Researcher: The target is a DUF4440 domain-containing protein from Gammaproteobacteria.

Target sequence: MDILIEQEVALHQPDVRHNKQEVARLVHPSFREVGKSGRSFDFDTIMEMMAEEKTSLGHIHSQDFEIIPLEPSTHLLLYRTAWIDKLGTKAHFTKRSSIWSFNGENWQLKYHQGTPCEEFELVT

Starting minibinder: NEDEFESPDEREIKRLLRKLKDILEEIMRVLYKILDKVKANPGFSPGSPPGQLAQAIKKIIRALRKIVIAIENFLGDGPALSNSNSQ

Predicted starting complex, target first:
Amino acid sequence: MDILIEQEVALHQPDVRHNKQEVARLVHPSFREVGKSGRSFDFDTIMEMMAEEKTSLGHIHSQDFEIIPLEPSTHLLLYRTAWIDKLGTKAHFTKRSSIWSFNGENWQLKYHQGTPCEEFELVT
Amino acid sequence: NEDEFESPDEREIKRLLRKLKDILEEIMRVLYKILDKVKANPGFSPGSPPGQLAQAIKKIIRALRKIVIAIENFLGDGPALSNSNSQ
Repeated sequence: MDILIEQEVALHQPDVRHNKQEVARLVHPSFREVGKSGRSFDFDTIMEMMAEEKTSLGHIHSQDFEIIPLEPSTHLLLYRTAWIDKLGTKAHFTKRSSIWSFNGENWQLKYHQGTPCEEFELVT
Repeated sequence: NEDEFESPDEREIKRLLRKLKDILEEIMRVLYKILDKVKANPGFSPGSPPGQLAQAIKKIIRALRKIVIAIENFLGDGPALSNSNSQ
């Protein structure tokens, strides 16, 4: 299921995040996310937030992907991330869970949650 | 979530910290632009005056990054799908 990993990583990219049509293709309209603070986000909120994002001062590094089929049309994607600034400072080590659902034509992200975790070694 | 039970003072502190974070990030954007120009200077080398300026600018960026990370940790902001590449 490399397509789910590719789509997850695409949603980390600024050019995708600023493209409302691409986000609407990749994200299910019933999408929910719970943030680090416990705040909940829905589809409309993430669309607005991504469209208004300022120029990135770093990037998301992701690794250790694991796909767990829950049902034929519903998969859990687990992985870990760190944010890396342009000078190489690492921050926000996070374990992430995403639920992807097949809609008959393509896979859409239906749920996301990240939990802060201890620093881990980055694989390049 | 406990956010709904914040005191007015806690809410004001968080508002001020979000404003401070935005200001610090804008300063860092300017510092990165200056750094790029300094590195492109014809006289650039690590020990040259442009090279010494580049090192000083990098130190400032790193110090500001520590403050921004501390603010983000306090606010519970940080890389999440909804905010993860906002920087």

Modeller: All structures and outcomes here are computed predictions, with no binding measurements behind them.

Researcher: Does the binder variant R29M, Y32Q, Q87E show enhanced affinity over its parent, the starting design?

Modeller: No, predicted affinity is diminished. In helix 1, methionine cannot make R29's hydrogen bond to the target's T55 backbone, and Q32 keeps target K86 but loses the tyrosine's contacts with L57 and L87. In the tail, E87 loses target W83. Any of these losses could matter.

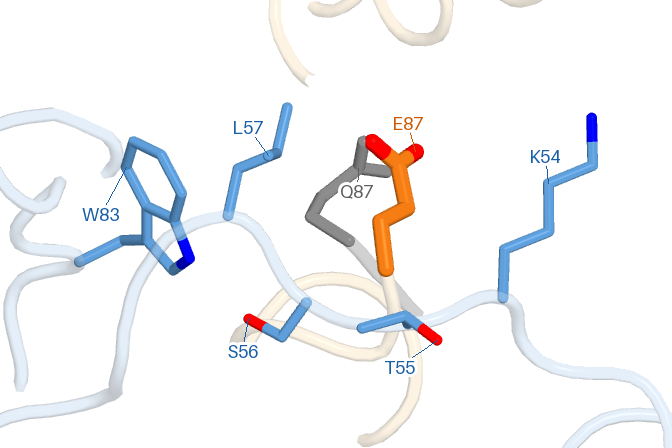
Q87E near target L57 and W83, with the old side chain gray, the new one orange and target residues blue. The close-ups each come from a single predicted structure, whose polar contacts are dashed; the text counts only contacts that most of the models share.

Researcher: Estimate whether E25D, R29L and R65H improve, impair or maintain binding.

Modeller: They likely impair it greatly. D25 and L29 still touch target L57, but the T55 hydrogen bond disappears again. In helix 2, R65 lies against target W83 and T89 and forms a salt bridge with D85; the shorter histidine hydrogen-bonds to D85 but leaves the other two.

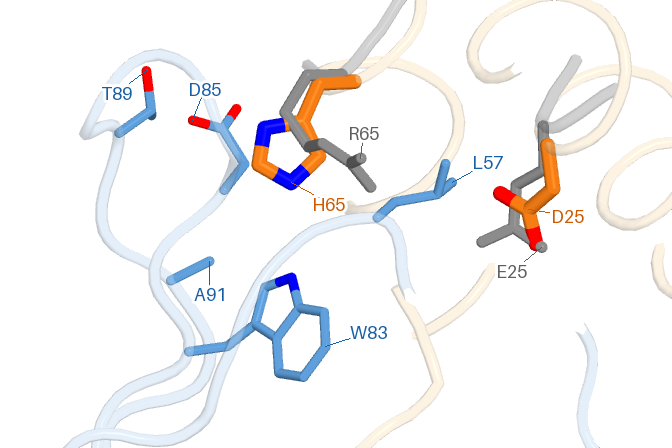
R65H and E25D with target L57, W83, D85 and T89.

Researcher: Is R29W, I61E, R65I worth synthesizing for tighter binding?

Modeller: No, it is predicted to bind worse. W29 spreads over target T55, S56, L57 and K86 without the hydrogen bond, and binder Y32 loses target L87. I65 retains target W83, but helix 2 now puts E61 near the target's D85, where like charges may repel.

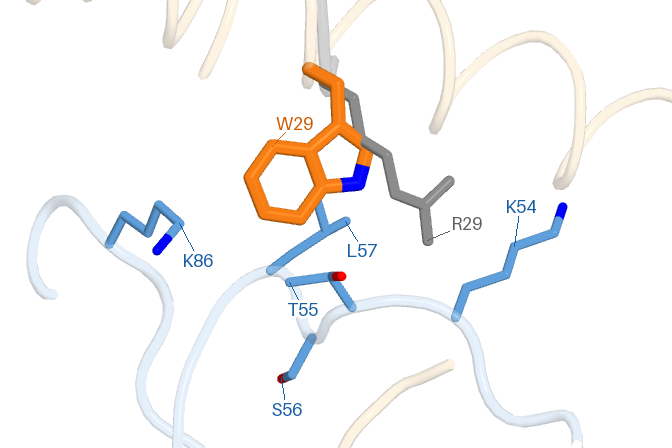
R29W with target T55, S56, L57 and K86.

Researcher: Does M28I, Q52K, S84Q enhance affinity?

Modeller: Yes, predicted affinity is enhanced, making this the parent. I28 keeps methionine's contact with target L57, and position 52 stays off the interface. In the tail, S84 only grazes target W83, whereas Q84 rests against R17 and hydrogen-bonds through its backbone to E53. That attachment may help, though no replacement is isolated.

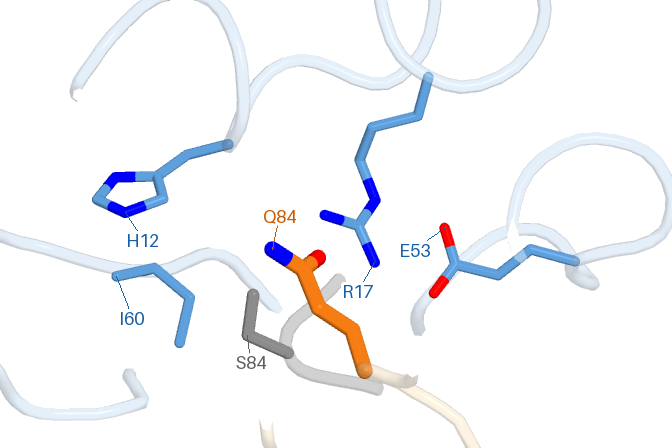
S84Q with target H12, R17 and E53.

Researcher: What would you estimate for I28G, G78F and N85L?

Modeller: They likely impair binding severely, and no reliable complex emerges. Glycine removes the side chain meeting target L57 and may destabilize helix 1. The tail's G78 and N85 hardly engage the target in the parent, though phenylalanine could restrict a bend that glycine allows.

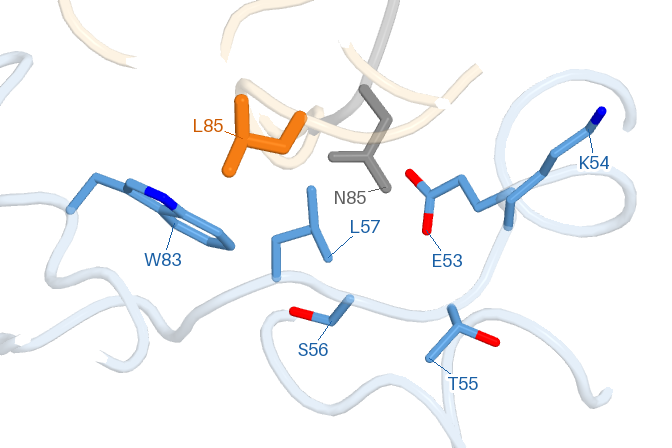
N85L with target E53, K54 and L57.

Researcher: Is I61P, D77E, N83D worth making?

Modeller: No, predicted binding is far worse, with no dependable placement. In the parent, I61 meets target L87, D77's backbone bonds to target K36, and N83 touches target M49. Proline may disrupt helix 2, but the tail replacements could also contribute.

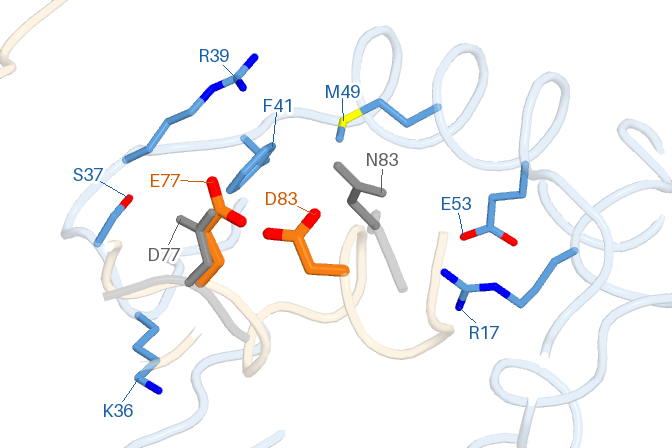
N83D and D77E with target K36, R39 and M49.

Researcher: Does Y32N, E72N, Q84K improve on the parent's affinity?

Modeller: No, predicted affinity falls sharply, and the binder's position is unresolved. The replacements remove the ring against target L57, K86 and L87, shorten the side chain that hydrogen-bonds to target H92, and introduce positive charge where Q84 meets target R17. Each is a plausible liability.

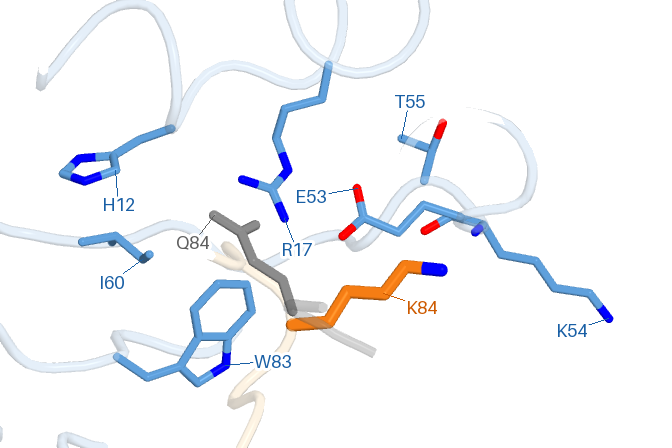
Q84K with target H12, R17 and E53.

Researcher: Estimate the effect of R65T, A80M and S82G.

Modeller: They likely improve binding, so they carry forward. The binder shifts. T65 gives up the salt bridge to target D85 but keeps W83, which binder I69 now also reaches. M80 trades alanine's contact with target F41 for G35, K36 and G114, plus backbone bonds to E33 and R96. G82 bonds to target R17 instead of serine's partner E33. The reseated tail may contribute, and the salt bridge appears dispensable.

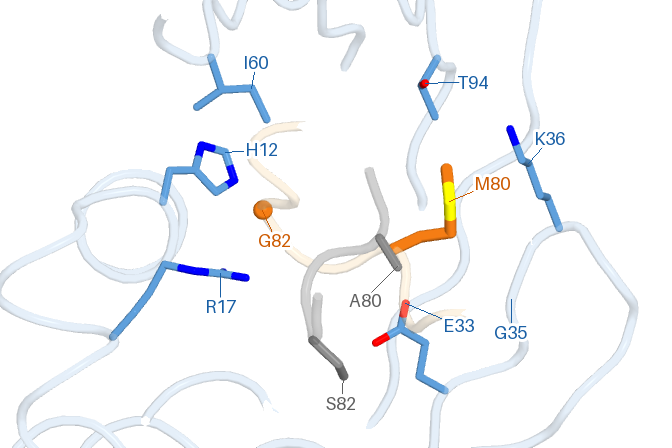
A80M and S82G with target R17, E33, G35 and K36.

Researcher: Should I synthesize T65H, D77T, P79L for tighter binding?

Modeller: No, it is expected to bind far worse. H65 touches target W83 and D85, but the binder shifts and I69 leaves W83. T77 loses the backbone bond to target R39; L79 gains one to R96 but gives up proline's contacts with F41 and M49. Both variants carrying H65 fare very poorly, although neither isolates it.

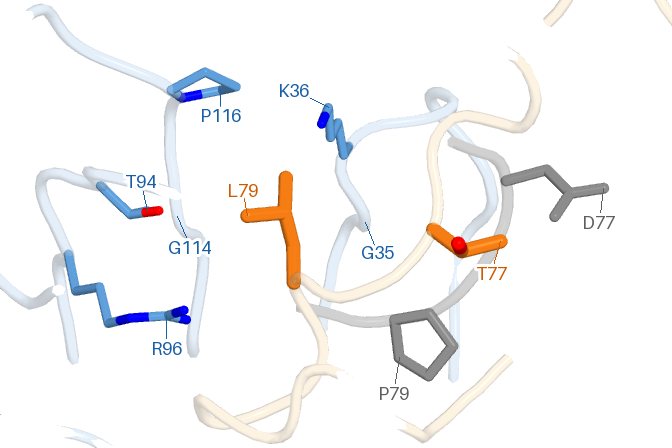
P79L and D77T with target G35, K36 and R96, the old binder laid onto the new pose.

Researcher: Does I61L, N73H, G82Q show enhanced affinity?

Modeller: No, predicted affinity is diminished. L61 still meets target L87, and position 73 remains peripheral. Q82 loses glycine's backbone bond to target R17, and binder Q84 loses its bond to target H12. A long side chain may fit this stretch of tail poorly.

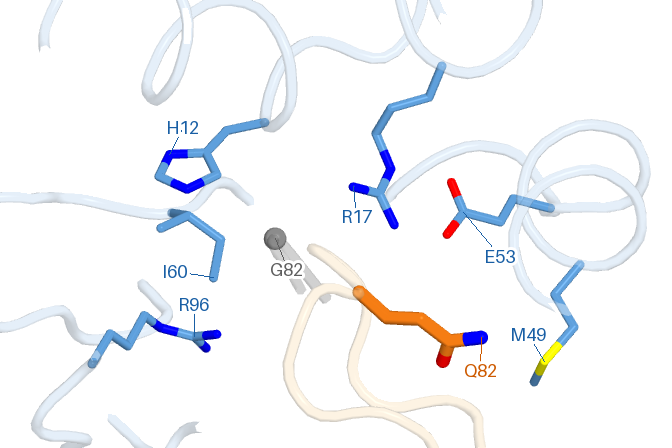
G82Q with target H12, R17, M49 and E53.

Researcher: Do G76A, N83S and N85S improve, impair or maintain binding?

Modeller: They likely maintain it, so the parent stays. These tail positions begin with only glancing contacts. A76 settles against target K36 and bonds through its backbone to S37, S85 touches target H92, and S83 remains marginal. The added contacts bring no clear predicted gain.

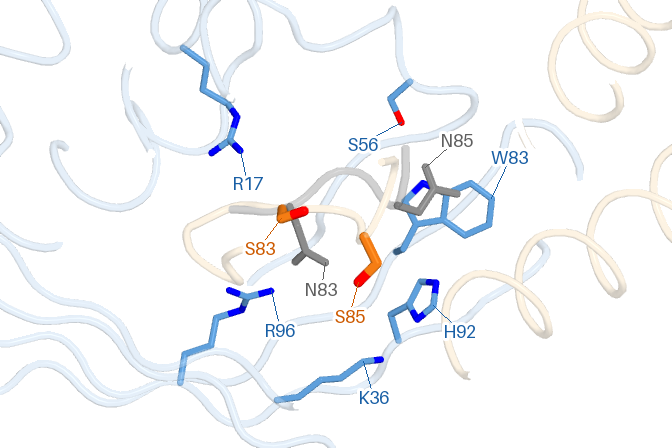
N83S and N85S with target R17, K36, H92 and R96.

Researcher: Is I28L, K58L, R62E worth synthesizing?

Modeller: No, the prediction is weaker binding. L28 and L58 preserve contacts with target L57 and L87, respectively, and position 62 stays marginal. These contacts explain little, though binder R29 loses target L57 and binder D22 loses its salt bridge to target K54.

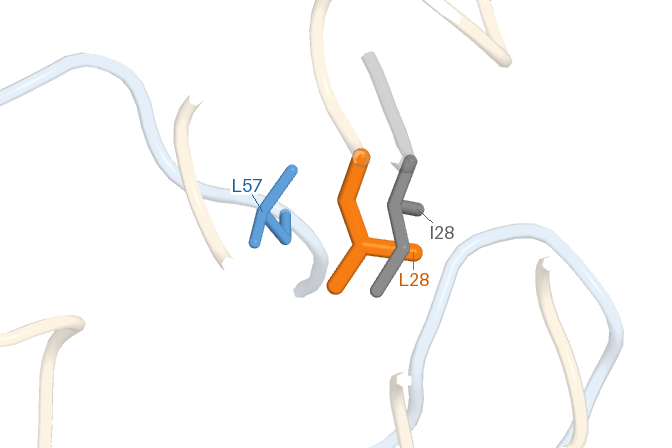
I28L with target L57.

Researcher: Is affinity enhanced with Y32L, P79K and N85D?

Modeller: No, it is predicted to drop. L32 keeps target K86 but loses L87, suggesting that tyrosine's reach matters. As the binder shifts, K79 abandons proline's hydrophobic partners, target F41 and M49, and position 85 loses even its faint contacts.

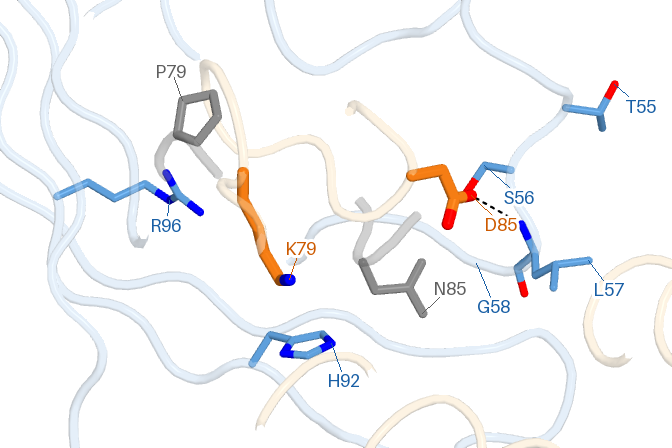
P79K and N85D with target S56, H92 and R96, the old binder laid onto the new pose.

Researcher: What is your estimate for R62P, I69T and N83L?

Modeller: They likely impair binding greatly. P62 touches target L87 but may distort helix 2, whose K58 and T65 lose target L87 and W83. The smaller, polar T69 gives up isoleucine's contacts with target W83 and A91, while L83 finds little to hold. The helix seems to lose its hydrophobic footing.

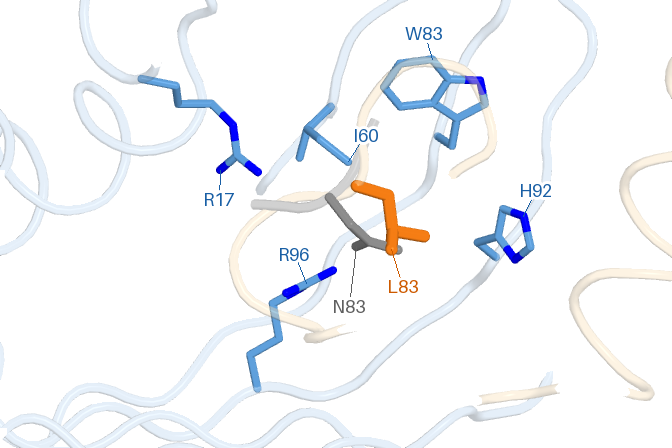
N83L with target I60, W83 and H92.

Researcher: Is L35Y, D77V, N83S worth making for tighter binding?

Modeller: Yes, likely worth it: predicted binding improves, and it becomes the parent. Y35 loses leucine's faint contact with target L87, and V77 loses the backbone bond to target R39. The binder shifts, bringing S83 against target M49 and letting E26 replace D22 in the salt bridge to target K54. N83S also appears in the neutral variant, so the gain may depend on the combination; the contacts don't settle it.

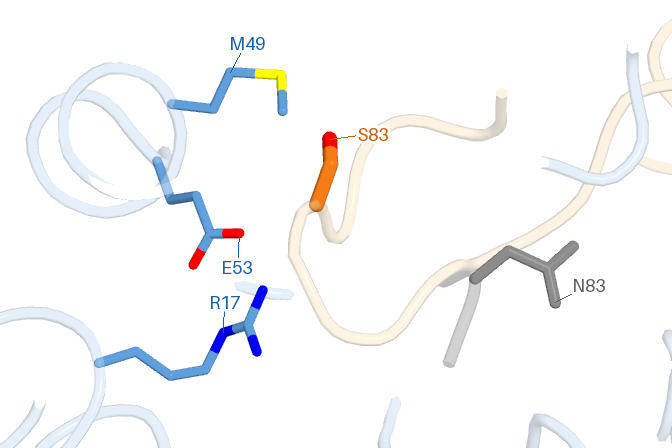
N83S with target R17, M49 and E53, the old binder laid onto the new pose.

Researcher: Does M80A, S83N, Q84S enhance affinity over that parent?

Modeller: No, predicted affinity is diminished. Alanine cannot fill methionine's place against target E33 and F41. N83 touches target F41 and M49, and S84 still hydrogen-bonds to target E53, but binder Q87 loses its backbone pairing with target K36 and S37. Smaller side chains at 80 and 84 may loosen the tail.

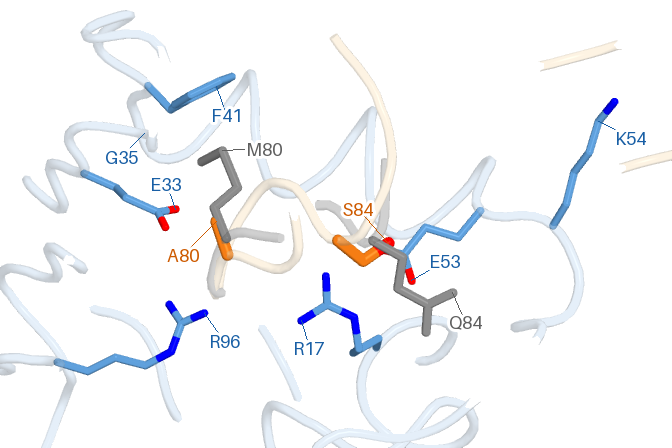
M80A and Q84S with target E33, F41 and E53.

Researcher: Which design is best overall?

Modeller: The one carrying M28I, L35Y, Q52K, R65T, D77V, A80M, S82G, N83S and S84Q. Its predicted binding is far better than the start's, with a confidently modelled interface.

Final sequence: NEDEFESPDEREIKRLLRKLKDILEEIIRVLYKIYDKVKANPGFSPGSPPGKLAQAIKKIIRALTKIVIAIENFLGVGPMLGSQNSQ

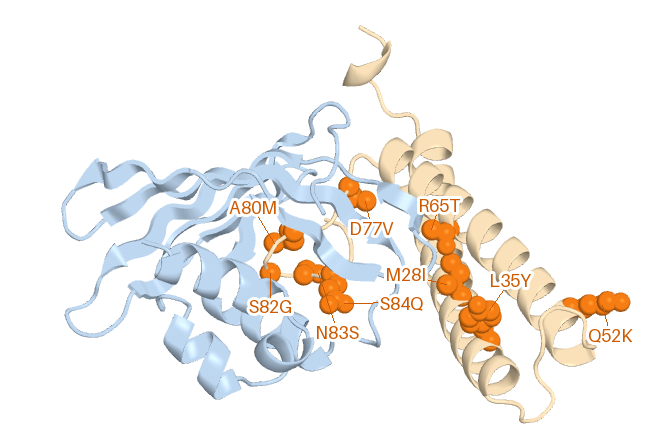
The final complex, with the target pale blue, the binder pale orange and side chains differing from the start as orange spheres.

Researcher: What does this target want from a binder?

Modeller: The predictions favor two intact helices covering its hydrophobic side chains. In helix 1, I28 meets target L57, aromatic Y32 spans L57, K86 and L87, R29 hydrogen-bonds to the T55 backbone, and acidic E26 pairs with K54. Helix 2 offers branched side chains, with I61 against target L87 and T65 and I69 against W83, while E72 hydrogen-bonds to target H92.

In the tail, they favor hydrophobic residues followed by small ones: P79 against target I60, W83 and H92, M80 against F41, L81 against L11, L109 and H112, then G82 and S83. Tail backbone bonds reach target R17, E33, K36, S37 and R96, and Q84 engages target E53.

They disfavor variants with helical proline or glycine, replacements of binder R29, Y32 or P79, acid at 61, histidine at 65, a small polar residue at 69, or a long side chain at 82. Because replacements come in groups, each preference remains an inference.